Target, immunity protein 51 of a polymorphic toxin system from Actinomycetes: MSYTLAFWSGGVDLDPADTYRRFGDTGAVDGVEPVDRQLVVQSFAERLPGWTWGGQFLTPPGVDPENGSPVFDVHLGEQLVEFVGYGMTGSAANAVIDAMRALGFRLYDPQTGERFE

Starting antibody Fv, numbered sequentially along each chain: VH: QVQLVESGGGVVQPGRSLRLSCAASGFKFNNVPMHWVRQAPGKGLEWVAVIAPNGNLKYSVDSVKGRFTISRDNSKNTLFLQMNSLRAEDTAVYYCAKIAEDEHVVVALDVWGQGTTVTVSS VL: QSVLTQPPSVSAAPGQKVTISCSGSSSSFRYDLLSWYQQLPGTAPKLLIYDYNSRPSGIPDRFSGSKSGTSTTLGITGLQTGDEADYYCGTRLRKYRNWVFGGGTKLTVL

Backbone model:
């Protein structure tokens, strides 16, 4: 009942599925740009007011009385940023995608294998 | 001053239940994920469970799934572990621990309680 | 079965250096987020290193961390008798929600 959104910057000539797999294998992939973790958190505070971080957990504001609030379990890695969404709405997913795109990251969807510009 | 104090340990027979509590002070409890970690006598650390700040997401180790439930009451700054169907292998010191409050630290457990002892003896 | 393997024990004389390894059985462990903990006899664990090489405030710089592939290392220089303790590495798996600790390493200062 979760959906993963994966993000990295650079590596434009690399095969996306192989690159994603290699983050697990080595933790670092040549050609992928490093993540500025502080900048990610600061940009989310600026762009997504009312969203709260509690450690790795990121929670949008508001509660759906029928389904509860979405929550993201977030990995801010050295080159890879992942958001594992539980109860994720389309609007919450788009908010995360838009905030990451503004920082120069491109979405990879591990469920479909699709890399987005 | 950040402080975590566990309570509720004791000696129980297999198949019985215990409820552990962890009283938290000195930080914004409702902003912080909380963990239970246990240590069997003479053994290493074993992670047991985590709960998200608003209680809406919980993970636990497979060996306790369906038997242990982590929960929190943010109005009382208290973390709980409900332990049902206890087994001899659950005998351990149980620690509560918190994630560091730095926004960039997501795995590290920076403050631990002193632990409460659970003994399951038949 | 995903495990973090540490040597059961290490020893060295006061003033010397030791290293303690932590080797993962899975490439899915978050080695970039791995932490090290010190447990003095009869006490709760204490955080020494987070994010594989960062020190919390109050931890002296003679404690250090590094990583290579699926292996991480805690380094301790200028050993003191007060460093005798059990040392644990810990992190989580990327694709599984579990936190995992290594089996622990007993450090003896002879």
């Amino acid at each position: 009942m979760s959906y993963t959104l994966a993000f990295w910057s650079g590596g434009v000539d690399l095969d996306p599925a192989d690159t994603y797999r290699r983050f697990g294998d080595t933790g670092a992939v040549d050609g992928v740009e490093p993540v500025d973790r502080q900048l990610v958190v600061q940009s989310f505070a600026e762009r997504l007011p009312g969203w709260t971080w509690g450690g790795q957990f990121l929670t949008p504001p508001g509660v759906d009385p029928e389904n509860g609030s979405p929550v993201f379990d977030v990995h801010l890695g050295e080159q890879l940023v992942e958001f594992v969404g539980y109860g994720m709405t389309g609007s919450a997913a788009n908010a995360v995608i838009d905030a990451m795109r503004a920082l120069g990251f491109r979405l990879y969807d591990p469920q479909t294998g699709e890399r987005f510009e | 001053q950040v402080q975590l104090v566990e309570s509720g340990g004791g000696v129980v027979q297999p198949g019985r239940s215990l409820r552990l509590s962890c009283a938290a002070s000195g930080f914004k409890f409702n902003n912080v994920p909380m963990h239970w970690v246990r240590q069997a006598p003479g053994k290493g650390l074993e992670w047991v469970a985590v709960i998200a700040p608003n209680g809406n997401l919980k993970y636990s180790v497979d060996s306790v799934k369906g038997r242990f439930t982590i929960s929190r009451d943010n109005s009382k700054n208290t973390l709980f572990l409900q332990m049902n169907s206890l087994r001899a292998e659950d005998t351990a010191v149980y620690y509560c621990a918190k994630i560091a409050e730095d926004e960039h630290v997501v795995v590290a457990l920076d403050v631990w309680g002193q632990g409460t002892t659970v003994t399951v003896s038949s | 079965q995903s495990v973090l393997t540490q040597p059961p024990s290490v020893s060295a004389a006061p003033g010397q250096k030791v290293t303690i390894s932590c080797s993962g059985s899975s490439s899915s462990f978050r080695y970039d987020l791995l932490s090290w903990y010190q447990q003095l006899p009869g006490t709760a664990p204490k955080l020494l290193i987070y994010d594989y090489n960062s020190r919390p405030s109050g931890i002296p710089d003679r404690f250090s961390g590094s990583k290579s592939g699926t292996s991480t290392t805690l380094g301790i220089t200028g050993l003191q008798t007060g460093d005798e303790a059990d040392y644990y590495c810990g992190t989580r798996l990327r694709k599984y929600r579990n936190w995992v600790f290594g089996g622990g390493t007993k450090l003896t200062v002879l």

All structures and binding outcomes here were computed predictions, not measurements.

## Mutant 1: heavy-chain 52, light-chain 52

The predicted effect of heavy-chain A to Q at position 52 plus light-chain Y to L at position 52, judged against the starting design, was a large reduction in binding. Heavy-chain A52 had rested against target F57, while light-chain Y52 had no consistent contact. Glutamine may have crowded target F57, but the mutant could not be placed reliably, so the cause stayed open.

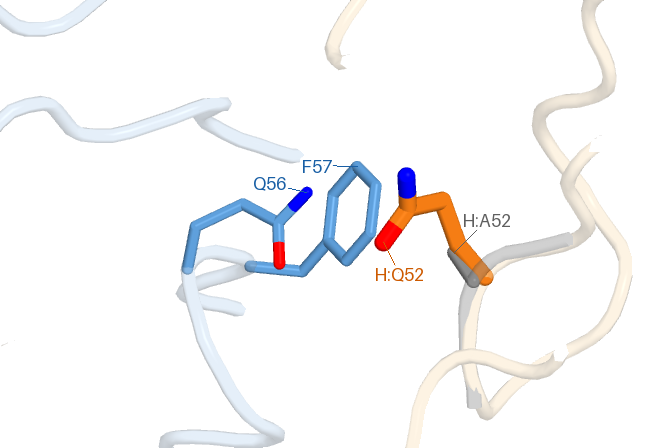
Heavy-chain A to Q at position 52, overlaid on the earlier pose, with the old side chain gray, the new one orange and target Q56 and F57 blue. In every panel, a dashed line is a polar contact in that particular model; the text goes by what most predictions agree on, which may be fewer bonds.

## Mutant 2: heavy-chain 104, light-chain 97

Honestly, heavy-chain H to L at position 104 with light-chain R to H at position 97 looked like a step backward in predicted binding. In CDR-H3, leucine kept histidine's contact with target V41 but lost Q38. In CDR-L3, the hydrogen bond moved from target Y86 to D73. Neither substitution could be blamed alone, and the starting design remained the current lead.

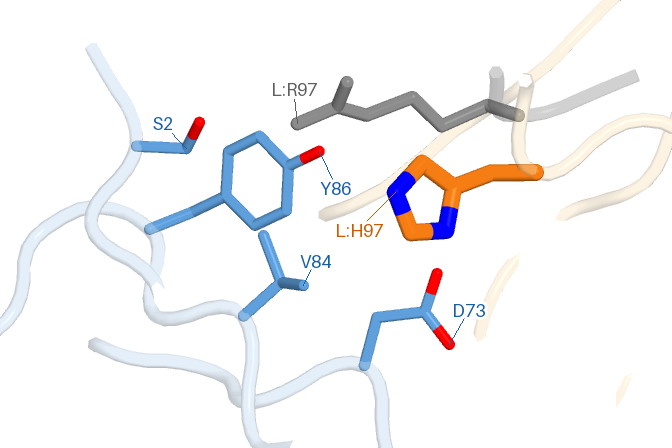
Light-chain R to H at position 97, with target S2, D73, V84 and Y86.

## Mutant 3: heavy-chain 56, light-chain 32

Computed against the current lead, heavy-chain N to D at position 56 plus light-chain D to Y at position 32 came out negative for binding. Heavy-chain 56 only grazed the target either way. Light-chain D32 had formed a salt bridge with target R37, whereas tyrosine lay against target H75. Losing that charge pair was a plausible cost, though it was not tested alone.

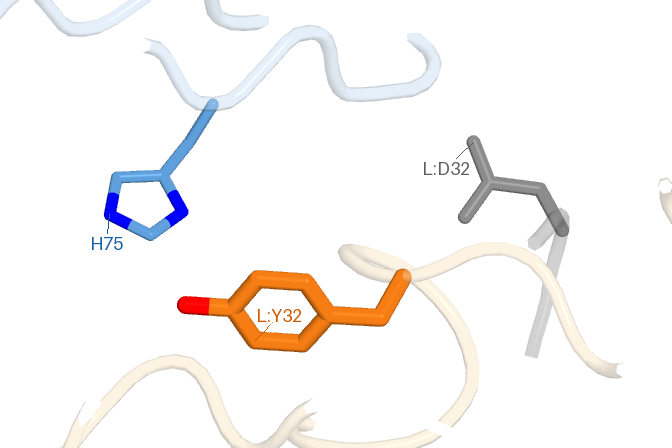
Light-chain D to Y at position 32 near target H75, with the old binder overlaid on the new pose.

## Mutant 4: heavy-chain 52

The call for heavy-chain A to I at position 52: predicted binding was down. Isoleucine kept target F57 and reached V71, but its CDR-H2 neighbors P53 and Y59 lost their packing against target F57 and D73, respectively. Together with the glutamine mutant, this suggested a tight spot where extra bulk unsettled the surrounding loop.

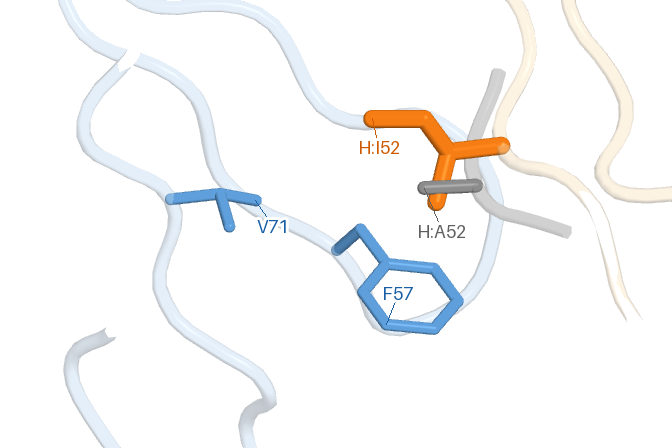
Heavy-chain A to I at position 52, with target F57 and V71.

## Mutant 5: light-chain 28 and 97

The modelled effect of light-chain S to N at position 28 and R to F at position 97 was a large reduction in binding. Serine had brushed target G24, and arginine had donated a hydrogen bond to target Y86, which a phenylalanine side chain cannot do. No dependable pose emerged, so contacts could not explain the size of the drop.

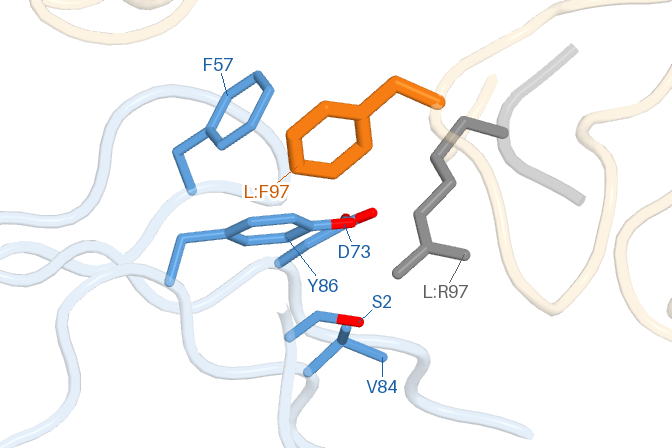
Light-chain R to F at position 97, with target F57, D73, V84 and Y86.

## Mutant 6: heavy-chain 33 and 57

The mutant with heavy-chain P to L at position 33 and L to V at position 57 looked like a big step backward in the prediction. Proline had covered target G54, G55 and F57, and the original leucine had met target F57, V71 and Y86. Reshaping both probably spoiled the fit around target F57, although the new pose was too uncertain to confirm it.

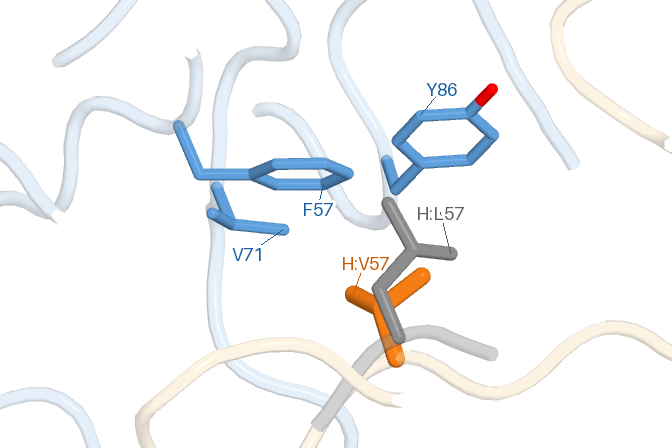
Heavy-chain L to V at position 57, with target F57, V71 and Y86.

## Mutant 7: heavy-chain 56

Computed against the current lead, heavy-chain N to H at position 56 was flat for binding. Asparagine had skimmed target S69 and V71, and histidine skimmed G68 and S69. This edge position apparently contributed little with either side chain, and the substitution was not kept.

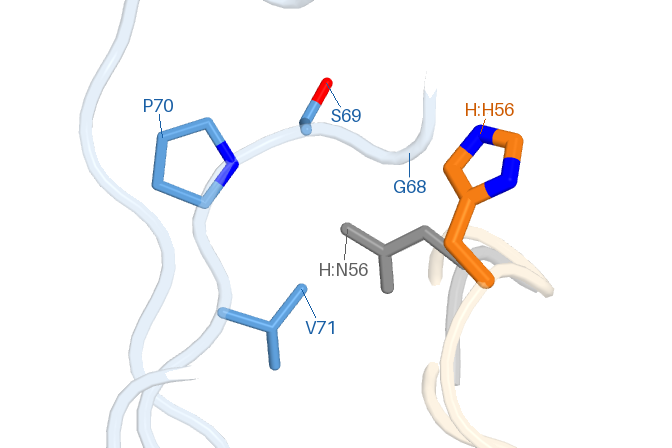
Heavy-chain N to H at position 56, with target G68, S69, P70 and V71.

## Mutant 8: light-chain 30 and 94

The call for light-chain R to L at position 30 and R to F at position 94: predicted binding was flat. Position 30 lost its hydrogen bond to target H75, and position 94 traded a salt bridge with target E82 for packing against H75 and E82. The pose shifted, and light-chain R92 gained a hydrogen bond to the target V74 backbone. Gains and losses may have cancelled, and the current lead stood.

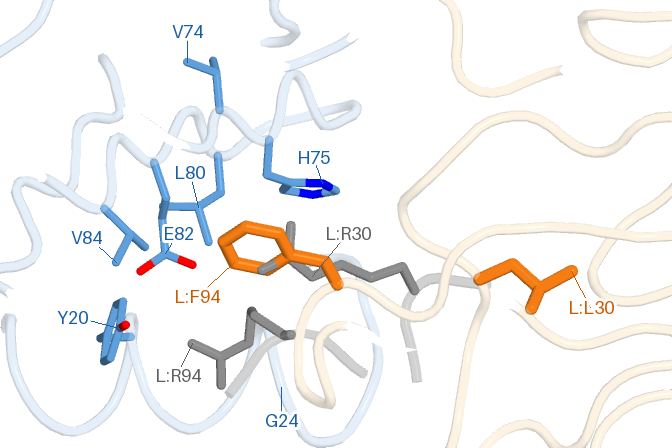
Light-chain R to F at position 94 and R to L at position 30, with target residues including G24, H75, L80 and E82.

## Mutant 9: light-chain 97

The predicted effect of light-chain R to N at position 97 on binding was neutral. The shorter asparagine lost the hydrogen bond to target Y86 and only just reached that residue, suggesting the bond was dispensable. The starting design was still the current lead.

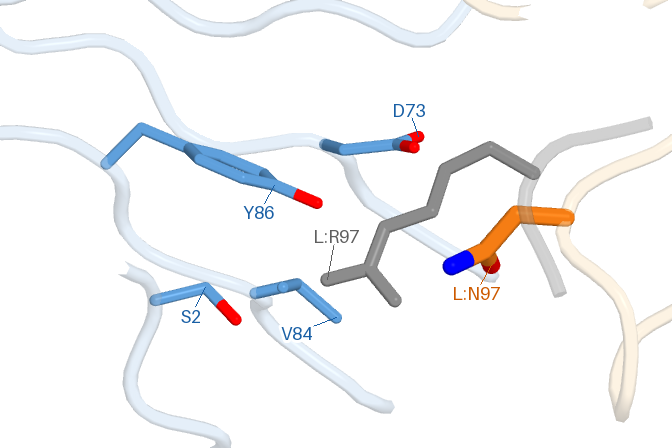
Light-chain R to N at position 97, with target S2, D73, V84 and Y86.

## Mutant 10: light-chain 29

Honestly, light-chain F to G at position 29 looked like an improvement in predicted binding. This CDR-L1 phenylalanine had no stable target contact, and glycine merely grazed target G24, so the benefit was probably indirect. The pose shifted: light-chain D32 hydrogen-bonded to target H75, light-chain L33 met target R37, and heavy-chain V105 reached target L76, while some other contacts fell away. Removing the ring may have let the loop settle differently. This mutant became the current lead.

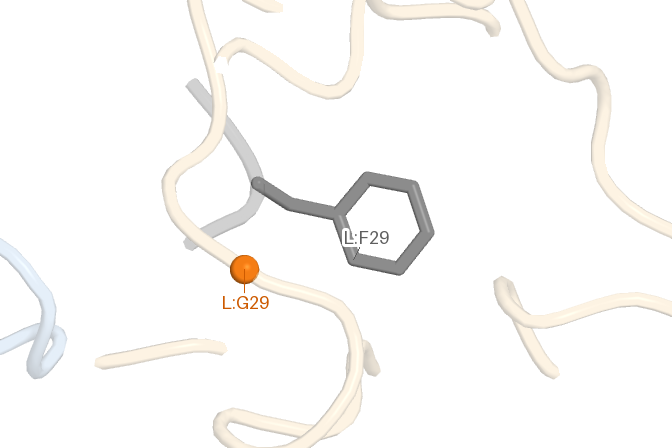
Light-chain F to G at position 29, with the old binder overlaid on the new pose.

## Mutant 11: heavy-chain 99 and 104

Computed against the current lead, heavy-chain I to V at position 99 plus H to L at position 104 came out positive for binding. Position 99 stayed in marginal contact with target G55. Histidine had only brushed target V41 in this pose, whereas leucine packed against Q38, and light-chain W99 gained contact with target Q56. The same leucine had appeared in the unfavorable second mutant, so its partner substitution or the pose likely mattered. Both substitutions were carried forward.

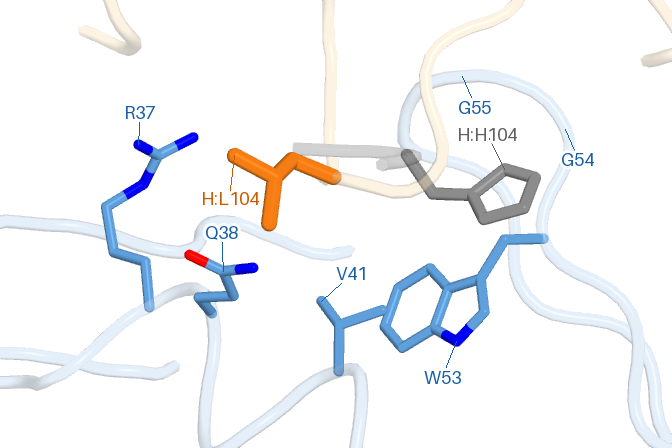
Heavy-chain H to L at position 104, with target residues including R37, Q38, V41 and W53.

## Mutant 12: heavy-chain 105 and 107

The call for heavy-chain V to A at positions 105 and 107: predicted binding was down. Heavy-chain V105 had lain against target W53, Q56 and L76, and heavy-chain V107 against target Q56. Neither alanine held a lasting contact, presumably because a methyl group was too short to reach this largely hydrophobic patch. The valines stayed.

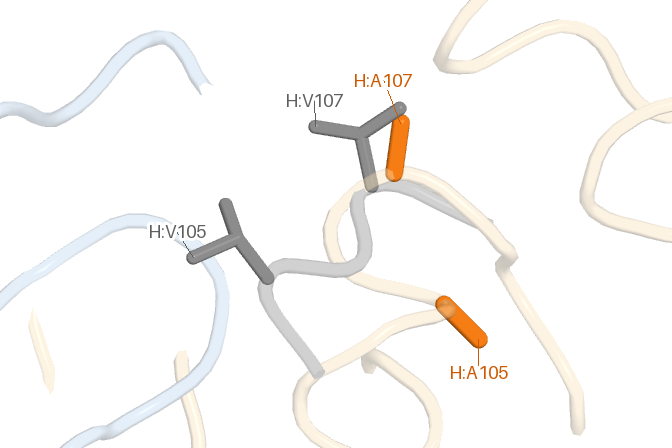
Heavy-chain V to A at positions 105 and 107, with the old binder overlaid on the new pose.

## Mutant 13: heavy-chain 103 and 106

The predicted effect of heavy-chain E to P at position 103 and V to F at position 106, judged against the current lead, was an improvement in binding. Position 103 remained peripheral, near target V41. Valine had scarcely reached target G55 and Q56, but phenylalanine spread across W53, G55, Q56, V74 and L76, and its backbone hydrogen-bonded to that of Q56. The ring plausibly filled the hydrophobic patch, while proline may have stiffened CDR-H3. Their contributions were not separated, and both entered the current lead.

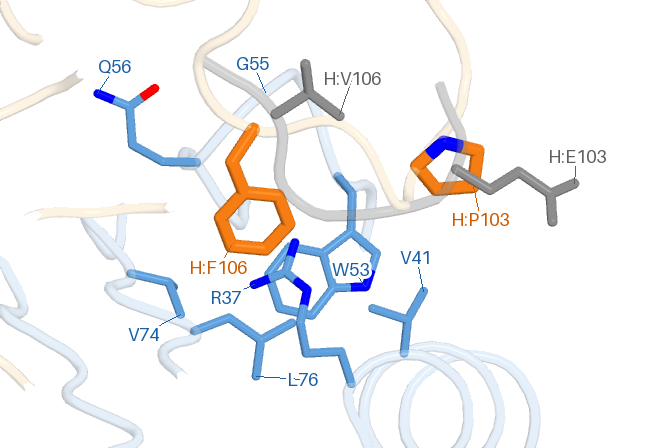
Heavy-chain V to F at position 106 and E to P at position 103, with target residues including V41, W53, Q56, V74 and L76.

## Mutant 14: heavy-chain 31, light-chain 97

Heavy-chain N to S at position 31 with light-chain R to K at position 97 looked like a wash in the prediction. Heavy-chain 31 stayed at the fringe of target W53 and G54. Light-chain R97 by now formed salt bridges with target D73 and E82 and touched V84, whereas lysine simply packed against D73. Heavy-chain Y59 gained contact with target Y86, but the contacts did not fully explain why losing the bridges cost so little. Neither substitution was kept.

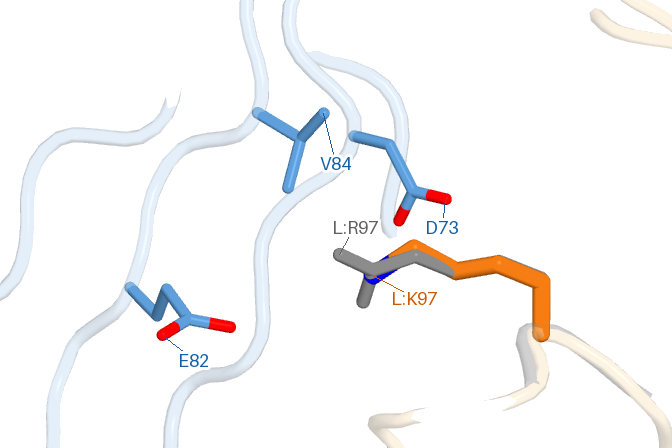
Light-chain R to K at position 97, with target D73, E82 and V84.

## Mutant 15: heavy-chain 57

Computed against the current lead, heavy-chain L to Y at position 57 was negative for binding. Tyrosine kept target V71 and Y86 and added a hydrogen bond to S69, but lost F57. Heavy-chain F106 also lost target W53 and V74. The new polar contact apparently did not repay the lost hydrophobic packing, and leucine stayed.

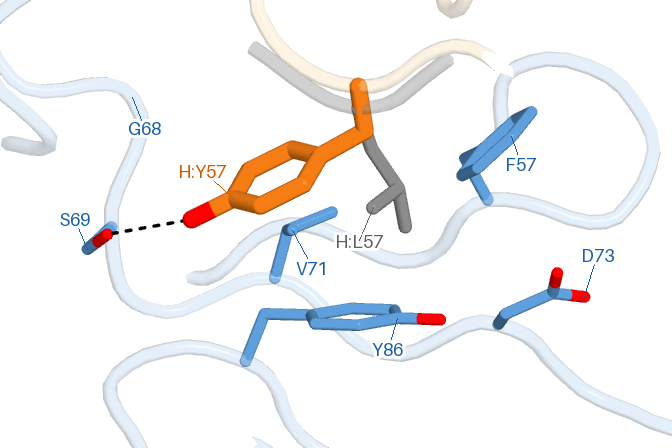
Heavy-chain L to Y at position 57, with target residues including F57, S69, V71 and Y86.

## The resulting design and the target's preferences

Mutant 13 ranked best overall, with predicted binding far better than the starting design's. It carried light-chain F to G at position 29, plus heavy-chain I to V at position 99, E to P at position 103, H to L at position 104 and V to F at position 106.

Its sequence: VH: QVQLVESGGGVVQPGRSLRLSCAASGFKFNNVPMHWVRQAPGKGLEWVAVIAPNGNLKYSVDSVKGRFTISRDNSKNTLFLQMNSLRAEDTAVYYCAKVAEDPLVFVALDVWGQGTTVTVSS VL: QSVLTQPPSVSAAPGQKVTISCSGSSSSGRYDLLSWYQQLPGTAPKLLIYDYNSRPSGIPDRFSGSKSGTSTTLGITGLQTGDEADYYCGTRLRKYRNWVFGGGTKLTVL

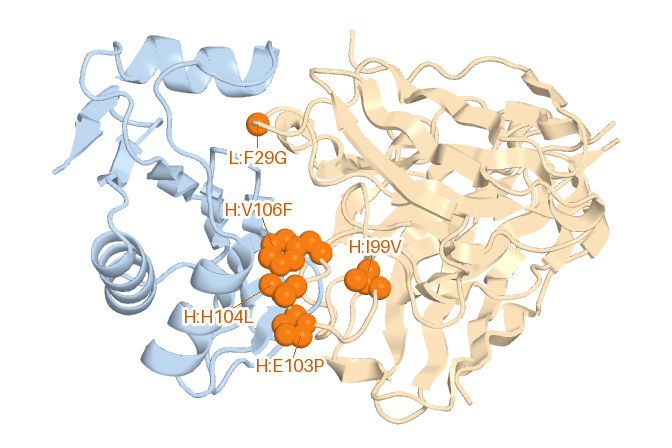
The whole final complex, with the target pale blue, the binder pale orange and side chains that differ from the start as orange spheres.

The predictions favored a snug fit around target F57, supplied by heavy-chain P33, a small A52, P53, an aliphatic L57 and Y59. In CDR-H3 they favored hydrophobic reach, with heavy-chain L104 against target Q38 and V41 and an aromatic F106 across target W53, V74 and L76, though each arrived with a partner substitution.

On the light chain they favored glycine over phenylalanine at position 29, alongside a mostly polar contact surface. Light-chain D32 hydrogen-bonded to target H75, while light-chain K67, R92, R94 and R97 paired with the target's acidic E78, D73 and E82. Not every charge seemed essential, since some replacements at light-chain 30, 94 and 97 were neutral.

The predictions argued against extra bulk at heavy-chain 52 and tyrosine at heavy-chain 57. On the evidence of paired substitutions only, they also disfavored trimming heavy-chain 105 and 107, reshaping heavy-chain 33 and 57 together, and placing aromatic rings at light-chain 32 or 97.